# A nanobody against a diguanylate cyclase

The surface covered by this nanobody was a patch of largely hydrophobic β-strands, bordered by loops and helices, on a diguanylate cyclase from Pseudomonadota. All structures and binding outcomes were computed, reflecting a model's judgment of the interface rather than any measurement.

Target sequence: MLMIDVDHFKTINDEDGHEAGDRALRGLAQTLGQTVRATDLAGRWGGEEFLVICPETGPGGALTLAETLRGRVEGADFGLPRRVTVSIGVASSHAGIALDALLRDADAALYRAKAAGRNRVATTRPSAEPAG

Starting nanobody: DVQLVESGGGLVQAGGSLGLSCAASGTIISGFVAGWYRQAPGKQREMVATSFLARLINYADSAKGRFTISRDNAKNTVYLQMNSLKPEDTAVYYCNYNLFVVRGGEYDYWGQGTQVTVSS

Here is the predicted structure of the unmutated complex.
Amino acid sequence: MLMIDVDHFKTINDEDGHEAGDRALRGLAQTLGQTVRATDLAGRWGGEEFLVICPETGPGGALTLAETLRGRVEGADFGLPRRVTVSIGVASSHAGIALDALLRDADAALYRAKAAGRNRVATTRPSAEPAG
Amino acid sequence: DVQLVESGGGLVQAGGSLGLSCAASGTIISGFVAGWYRQAPGKQREMVATSFLARLINYADSAKGRFTISRDNAKNTVYLQMNSLKPEDTAVYYCNYNLFVVRGGEYDYWGQGTQVTVSS
């Protein structure tokens, strides 16, 4: 699961106008639709947040997808006065993990991406599995 | 050929309750993100609540604890139960269904809006 948030969206609206904010959201939605796989589900989750569910993608593939999306948004020309970037939180499920717990993990990862300086992907912390 | 019909708006006293519904036809929306947005006079449209995959629910801070989004996929309908209404909740309320698919483009459907007016 990827939780995606447009970086500095309030600033885009406040300084470039609400039409610019709407164009940023439309550009992100188009980029998302061009990036996800046919088995993925993606939609707008909040005013500036998007959610992707990847039922047939493992943790490594989800991270690769997230970085591909982040890079495409960073490199895209939305026709706006400022560059648009996104922060992305990635959470992956194990057998038995409820969907709402996965959402909370992705949201926590998104918060870490923003706190670390935005325009980046962050993952959930390993829950029960020790690192290498 | 996708149509969204909103209902349930109207005038209500502060502290009162109102239930909105949005029935869809022309497509099956159970896989979509369903949502309610509102726009007050002179303000931009803002998210109120969204629902995805039955159990994933998101509320704006202004709605938490007072509003409840639900959906009935058999009736192809999404609901917003609004309790403890305040004059600040006065707005046109819009339902939205969206889903972005690979190479199939963007599906983003909006209703015409229903007026909710909360008097003091």
């Amino acid at each position: 699961m990827l939780m995606i948030d447009v970086d500095h969206f309030k600033t885009i609206n406040d300084e470039d106008g609400h039409e610019a904010g709407d164009r940023a959201l439309r550009g992100l939605a188009q980029t998302l639709g061009q990036t996800v796989r046919a088995t993925d589900l993606a939609g707008r989750w909040g005013g500036e947040e998007f959610l992707v569910i990847c039922p047939e993608t493992g943790p490594g593939g989800a991270l690769t997808l997230a970085e591909t999306l982040r890079g495409r948004v960073e490199g895209a020309d939305f026709g706006l006065p400022r560059r648009v970037t996104v922060s992305i939180g990635v959470a992956s499920s194990h057998a038995g993990i409820a969907l709402d717990a996965l959402l909370r993990d992705a949201d926590a990862a998104l918060y870490r991406a923003k706190a670390a300086g935005r325009n980046r992907v962050a993952t959930t912390r390993p829950s029960a599995e020790p690192a290498g | 050929d996708v149509q969204l019909v909103e209902s349930g708006g109207g005038l209500v006293q502060a502290g009162g309750s109102l239930g909105l519904s949005c029935a869809a036809s022309g497509t099956i929306i159970s896989g979509f993100v369903a949502g309610w947005y509102r726009q007050a006079p002179g303000k931009q449209r803002e998210m109120v609540a969204t629902s995805f995959l039955a159990r994933l629910i998101n509320y704006a801070d202004s709605a938490k604890g007072r509003f409840t989004i639900s959906r009935d996929n058999a009736k192809n309908t999404v609901y917003l139960q609004m309790n403890s209404l305040k004059p600040e909740d006065t707005a046109v309320y819009y339902c939205n269904y969206n889903l972005f698919v690979v190479r199939g483009g963007e599906y983003d459907y909006w209703g015409q809006g229903t007026q909710v007016t909360v008097s003091s």

Numbering ran sequentially along each chain, without an antibody scheme. In the starting model, the binder's CDR2 gathered around target W45, while CDR3 ran past target R44 and A42 toward G33. Each mutant was made from, and compared with, the best binder so far, called the reference.

## CDR2 around target W45

For mutant 1, T50->M/F52->V/L99->V/V101->L, the model expected binding to fall sharply. Binder T50 had hydrogen-bonded to the backbone of target W45, and binder F52 had rested against target L41, W45, L51 and I53. The other two residues had only grazed the target. The mutant could not be placed reliably. Losing the hydroxyl or the aromatic ring may have been responsible, but neither was tested alone.

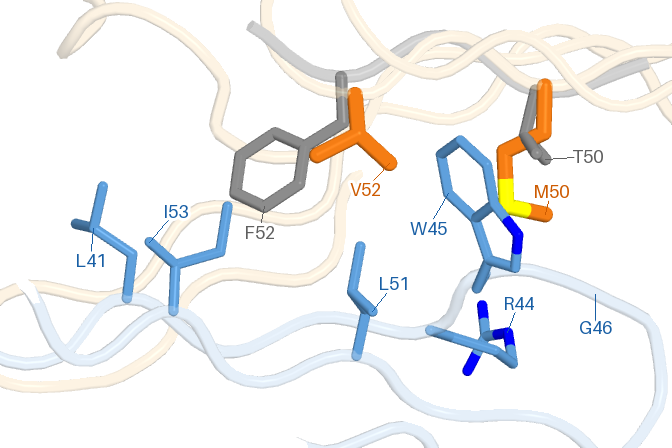
Binder F52->V and T50->M, overlaid on the reference pose near target L41, W45 and I53, with old side chains gray, new ones orange and target residues blue. The close-ups each come from a single predicted structure, whose polar contacts are dashed; the description keeps to bonds found in a majority of the models.

With N58->I in place, mutant 2 appeared in the model to fall far short of the reference. Binder N58 had lain against target W45 and hydrogen-bonded to its backbone. Isoleucine has no polar side-chain group to make that bond, which plausibly explained why no dependable complex emerged.

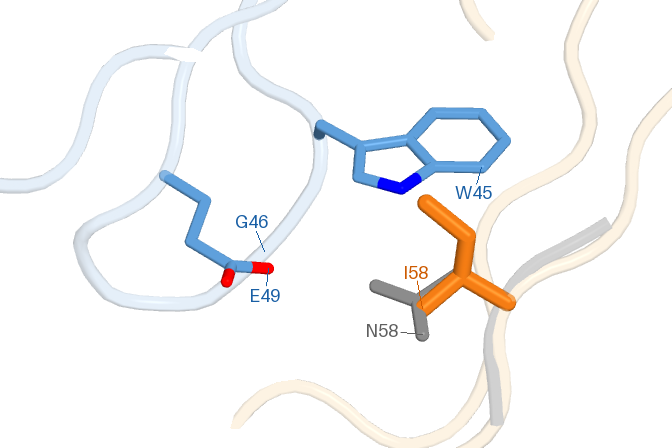
Binder N58->I, overlaid on the reference pose beside target W45, G46 and E49.

## The central strands and their flanking helices

With F100->V/G104->E, mutant 3 likely ranked above the reference in predicted binding, and it became the new reference. Binder F100 had touched target A29, A42, G43, R44 and F50. Valine kept the backbone hydrogen bond to target A42 and nestled against L32, A42 and F50, suggesting that a compact hydrophobic group suited this spot. Binder E104, like the glycine before it, made no lasting contact, but binder E106 gained a salt bridge to target R44. Either substitution could have contributed.

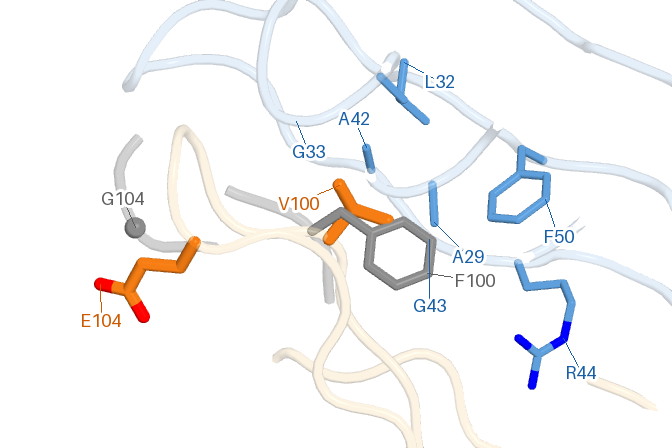
Binder F100->V/G104->E with target L32, A42, R44 and F50.

Had mutant 4, F52->L/N58->W/L99->Y/V100->F, been adopted, the target was predicted to be held far more weakly. It removed the ring of binder F52 and the hydrogen-bonding amide of N58, both neighbors of target W45. It also enlarged the marginal binder L99 and restored phenylalanine at 100. With no trustworthy pose, the damage could not be divided among these changes.

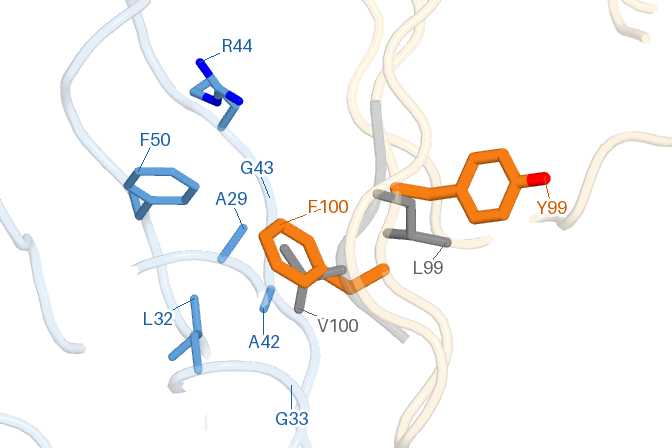
Binder V100->F and L99->Y near target L32, A42 and F50.

The modelled affinity of mutant 5, L56->S, was seemingly far below that of the reference. Binder L56 had bridged target W45 and the target helix residues L99 and L103. The serine variant had no convincing placement, probably because a short, polar side chain could not cover this greasy patch.

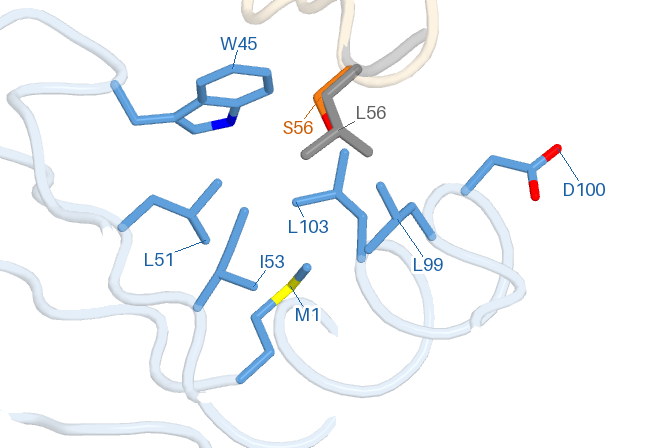
Binder L56->S, overlaid on the reference pose among target W45, L99 and L103.

For mutant 6, T50->F/V100->N, the model expected a steep drop in binding. Phenylalanine replaced the threonine that had bonded to the backbone of target W45, while asparagine brought a polar amide to a position facing target L32, A42 and F50. Either mismatch might have been enough, but the bound arrangement was too uncertain to interpret.

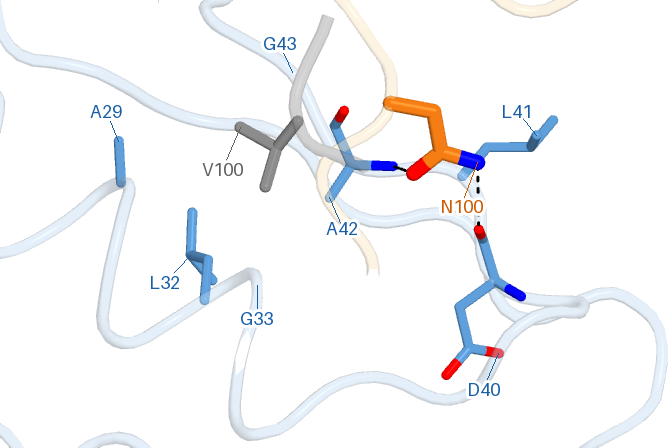
Binder V100->N near target A29, L32 and A42.

## Beside target R44 and W45

With I57->P in place, mutant 7 was predicted to underperform the reference. Binder I57 had only brushed target W45 and L103. Proline still brushed W45, and binder F52 even gained contact with target A42, so the contacts did not explain the loss. Proline restricts the backbone and lacks an amide hydrogen, and it may have strained the segment carrying binder L56 and N58.

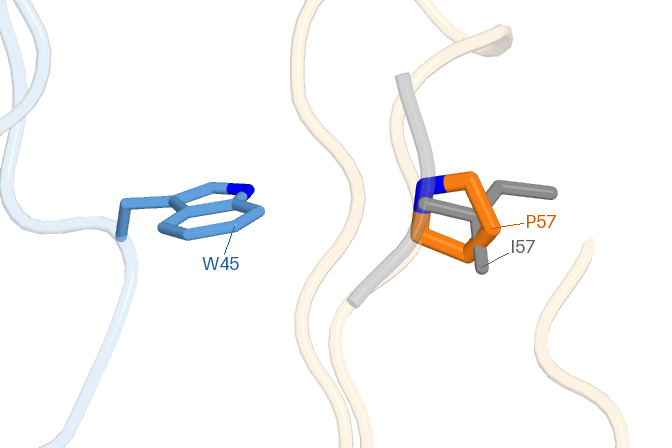
Binder I57->P beside target W45.

With N98->W, mutant 8 likely ranked far below the reference in computed binding. Binder N98 had leaned on target R44 and hydrogen-bonded to its backbone. No reliable pose was found with tryptophan, whose large, rigid ring system was perhaps too bulky to lie against this strand.

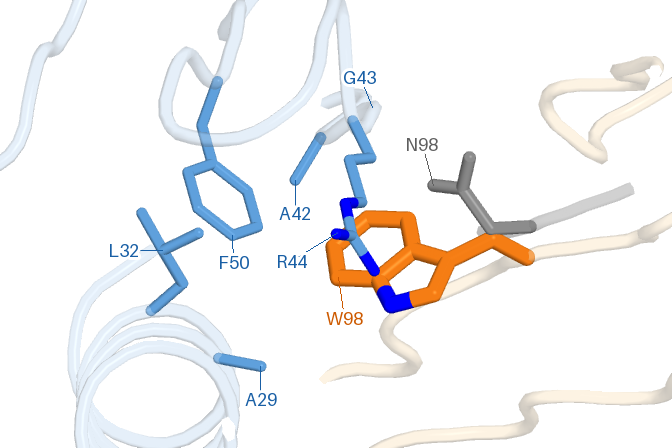
Binder N98->W near target G43, R44 and F50.

Had mutant 9, I57->T/Y107->L, been adopted, the target was expected to be held about as tightly as before. Threonine kept the light touch on target W45 and L103, and neither residue at binder position 107 made steady contact. Binder L53 lost contact with target L41, and binder D108 lost its salt bridge to target R44, at no evident net cost. The reference was retained.

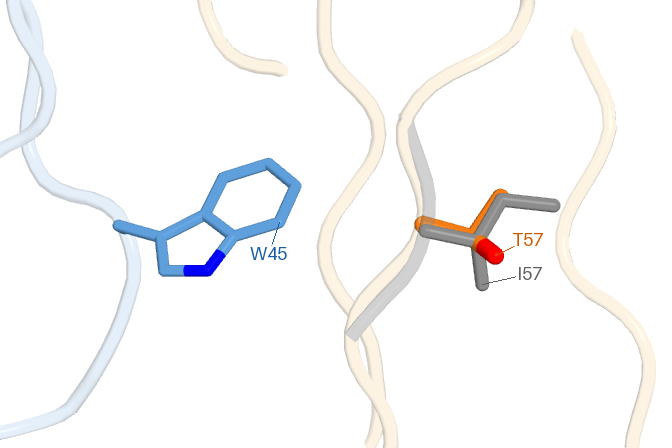
Binder I57->T beside target W45.

## The rim from target G33 to A38

Mutant 10, I28->V/R55->S/I57->T/R103->N, seemed to have higher predicted affinity than the reference, and all four substitutions were carried forward. Binder N103 preserved the hydrogen bond that arginine had made to target G33, a link between backbones that needed no particular side chain. Binder position 28 still made no steady contact, and 57 remained marginal. Binder R55, paired with target D100 at the start, had no steady partner in the reference, and its serine replacement just reached target L99. Binder L53 lost contact with target L41. None of this clearly explained the gain.

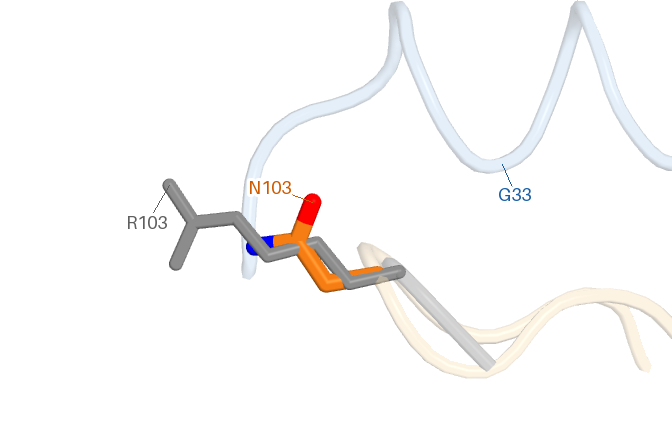
Binder R103->N beside target G33.

For mutant 11, N98->M/V102->R, the model expected binding to hold, and the reference stayed. Methionine gave up the hydrogen bond to the backbone of target R44 but lay along G43, R44 and F50. Arginine kept valine's contacts with target V36, R37 and A38 and added a hydrogen bond to the V36 backbone. Binder V100 traded target F50 for A29. Gains and losses may have cancelled, and flexible methionine apparently fitted where tryptophan had not.

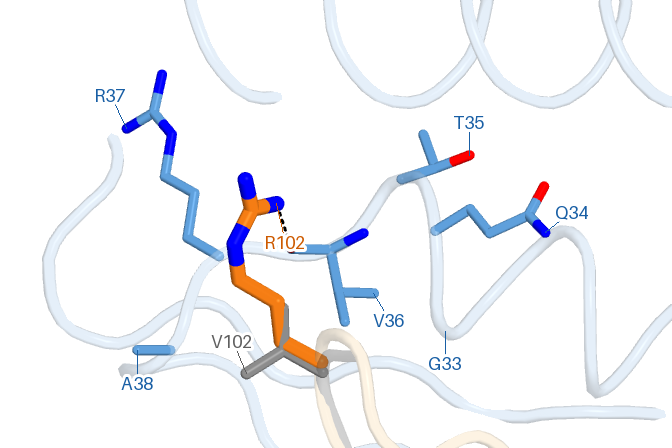
Binder V102->R against target V36, R37 and A38.

With V102->A in place, mutant 12 appeared in the model to outbind the reference, and it took over that role. Alanine still touched target V36 and R37 but no longer reached A38. This gain belonged to a single substitution, although the contacts alone did not account for it. Removing valine's branching next to the backbone may have let CDR3 settle more comfortably against the target loop.

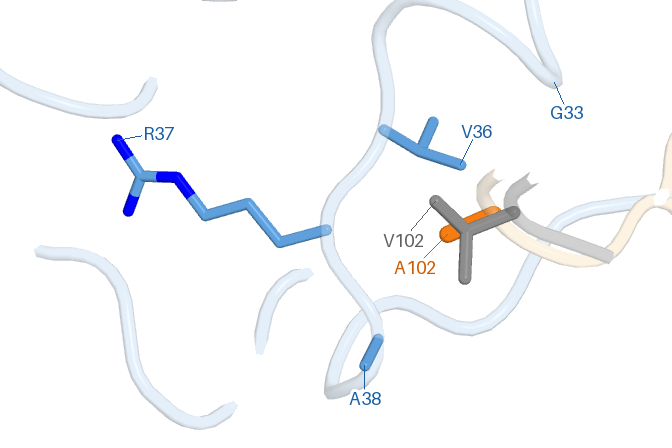
Binder V102->A against target V36, R37 and A38.

## The hydrophobic face around target L41 and A42

With F52->M/A102->V, mutant 13 likely ranked below the reference in predicted binding. Methionine kept the ring's contacts with target L41, W45, L51 and I53 and added A42. Valine, like alanine, touched target V36 and R37, and binder E106 and D108 gained salt bridges to target R44. Extra contacts thus did not guarantee a better design. Undoing the favorable alanine could itself have explained the decline, leaving methionine's effect uncertain.

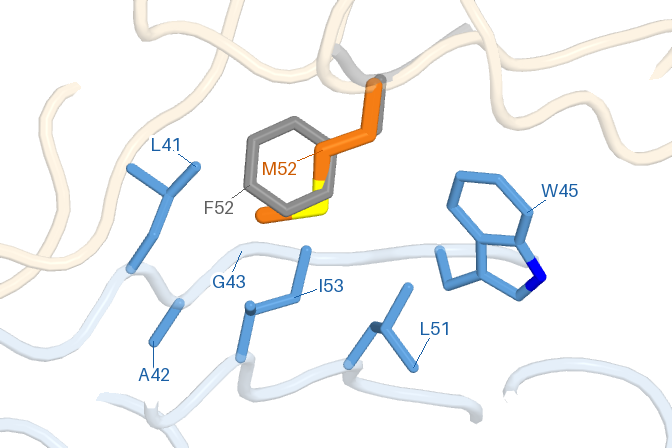
Binder F52->M among target L41, W45, L51 and I53.

Had mutant 14, S51->D/F52->A/L56->I/N103->R, been adopted, the predicted hold on the target would have been much weaker. Alanine at binder 52 retained only target W45, losing L41, L51 and I53. Isoleucine at binder 56 exchanged target L103 for D100, aspartate still only skimmed target W45, and arginine kept the backbone bond to target G33. Binder V100 lost target F50, while binder V33, N98 and E106 gained contacts with target W45, G43 and R44, respectively. Uncovering the hydrophobic strands was a plausible cause, though not an isolated one.

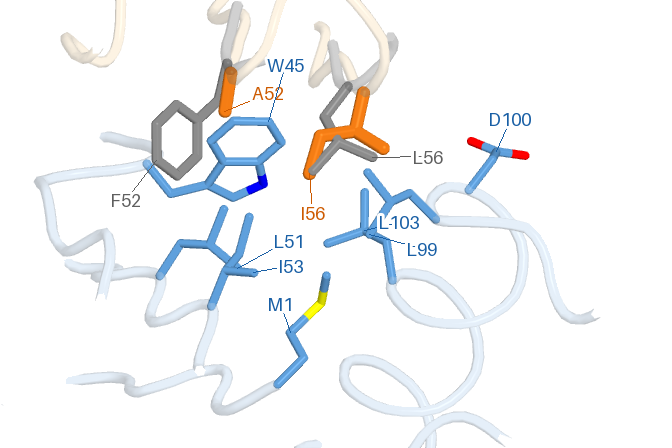
Binder L56->I and F52->A near target W45, L51, I53, L99 and L103.

The computed affinity of mutant 15, T50->I/L56->S/L99->P/V100->K, was seemingly far lower than the reference's. No credible pose remained. Serine at binder 56 had already been damaging alone. Here the binder also lost the hydroxyl that bonded to target W45, and gained a proline in CDR3 and a charge at the position facing target L32, A42 and F50.

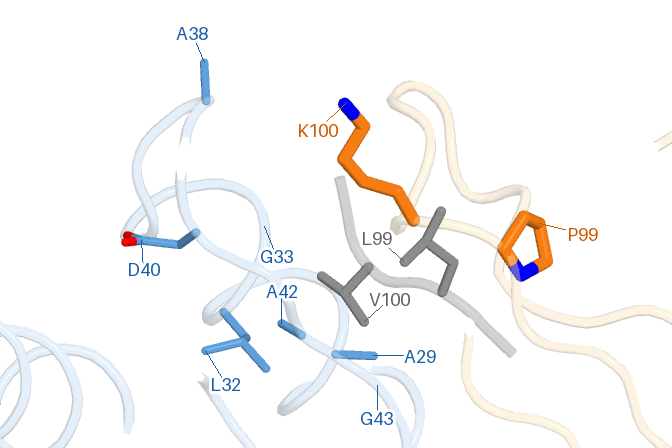
Binder V100->K and L99->P, overlaid on the reference pose near target L32, A42 and G43.

For mutant 16, L99->I, the model expected binding to stay level, and the substitution was not kept. Binder L99 had grazed target A42, and isoleucine grazed A42 and G43. A conservative swap at so light a contact presumably changed little.

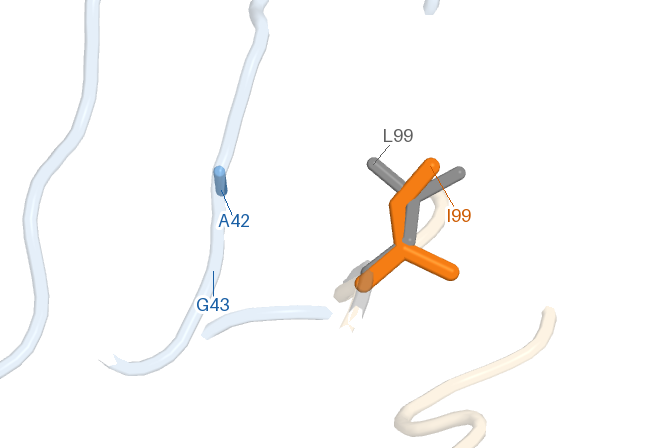
Binder L99->I beside target A42 and G43.

## The interface as a whole

The best design was mutant 12, which carried I28->V/R55->S/I57->T/F100->V/V102->A/R103->N/G104->E relative to the start. It was predicted to bind far better than the starting nanobody, and its interface was modelled with confidence.

Final nanobody: DVQLVESGGGLVQAGGSLGLSCAASGTVISGFVAGWYRQAPGKQREMVATSFLASLTNYADSAKGRFTISRDNAKNTVYLQMNSLKPEDTAVYYCNYNLVVANEGEYDYWGQGTQVTVSS

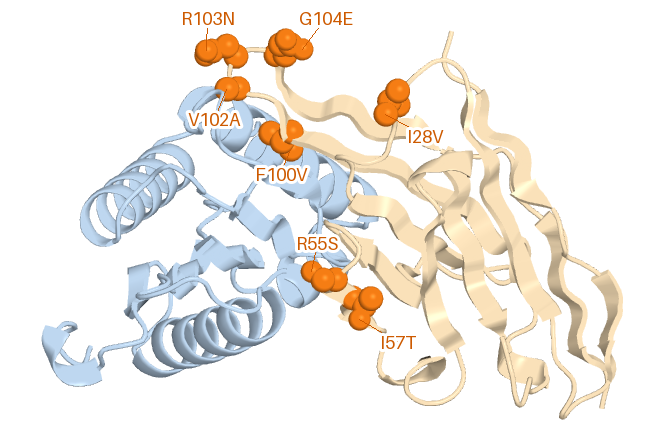
The final complex, with the target pale blue, the binder pale orange and side chains that differ from the start as orange spheres.

The predictions favored a binder that surrounded target W45 with two kinds of side chain. Small polar ones, binder T50 and N58, hydrogen-bonded to its backbone. Large hydrophobic ones covered the neighboring surface, with binder F52 on target L41, L51 and I53, and binder L56 on target L99 and L103.

In CDR3, the favored design had asparagine at 98 against target R44, a compact hydrophobic valine at 100 against target L32, A42 and F50, and alanine at 102 against target V36 and R37. Binder positions 100 and 103 tied the loop to target A42 and G33 through backbone hydrogen bonds.

The predictions argued against serine at binder 56, proline at 57, isoleucine at 58 and tryptophan at 98, each tested alone. Less directly, they discouraged replacing binder T50, shrinking F52, or putting polar or charged groups at 100. Salt bridges to target R44 were no dependable guide, and the predictions more consistently favored keeping the hydrophobic cover and the hydrogen bonds around target W45.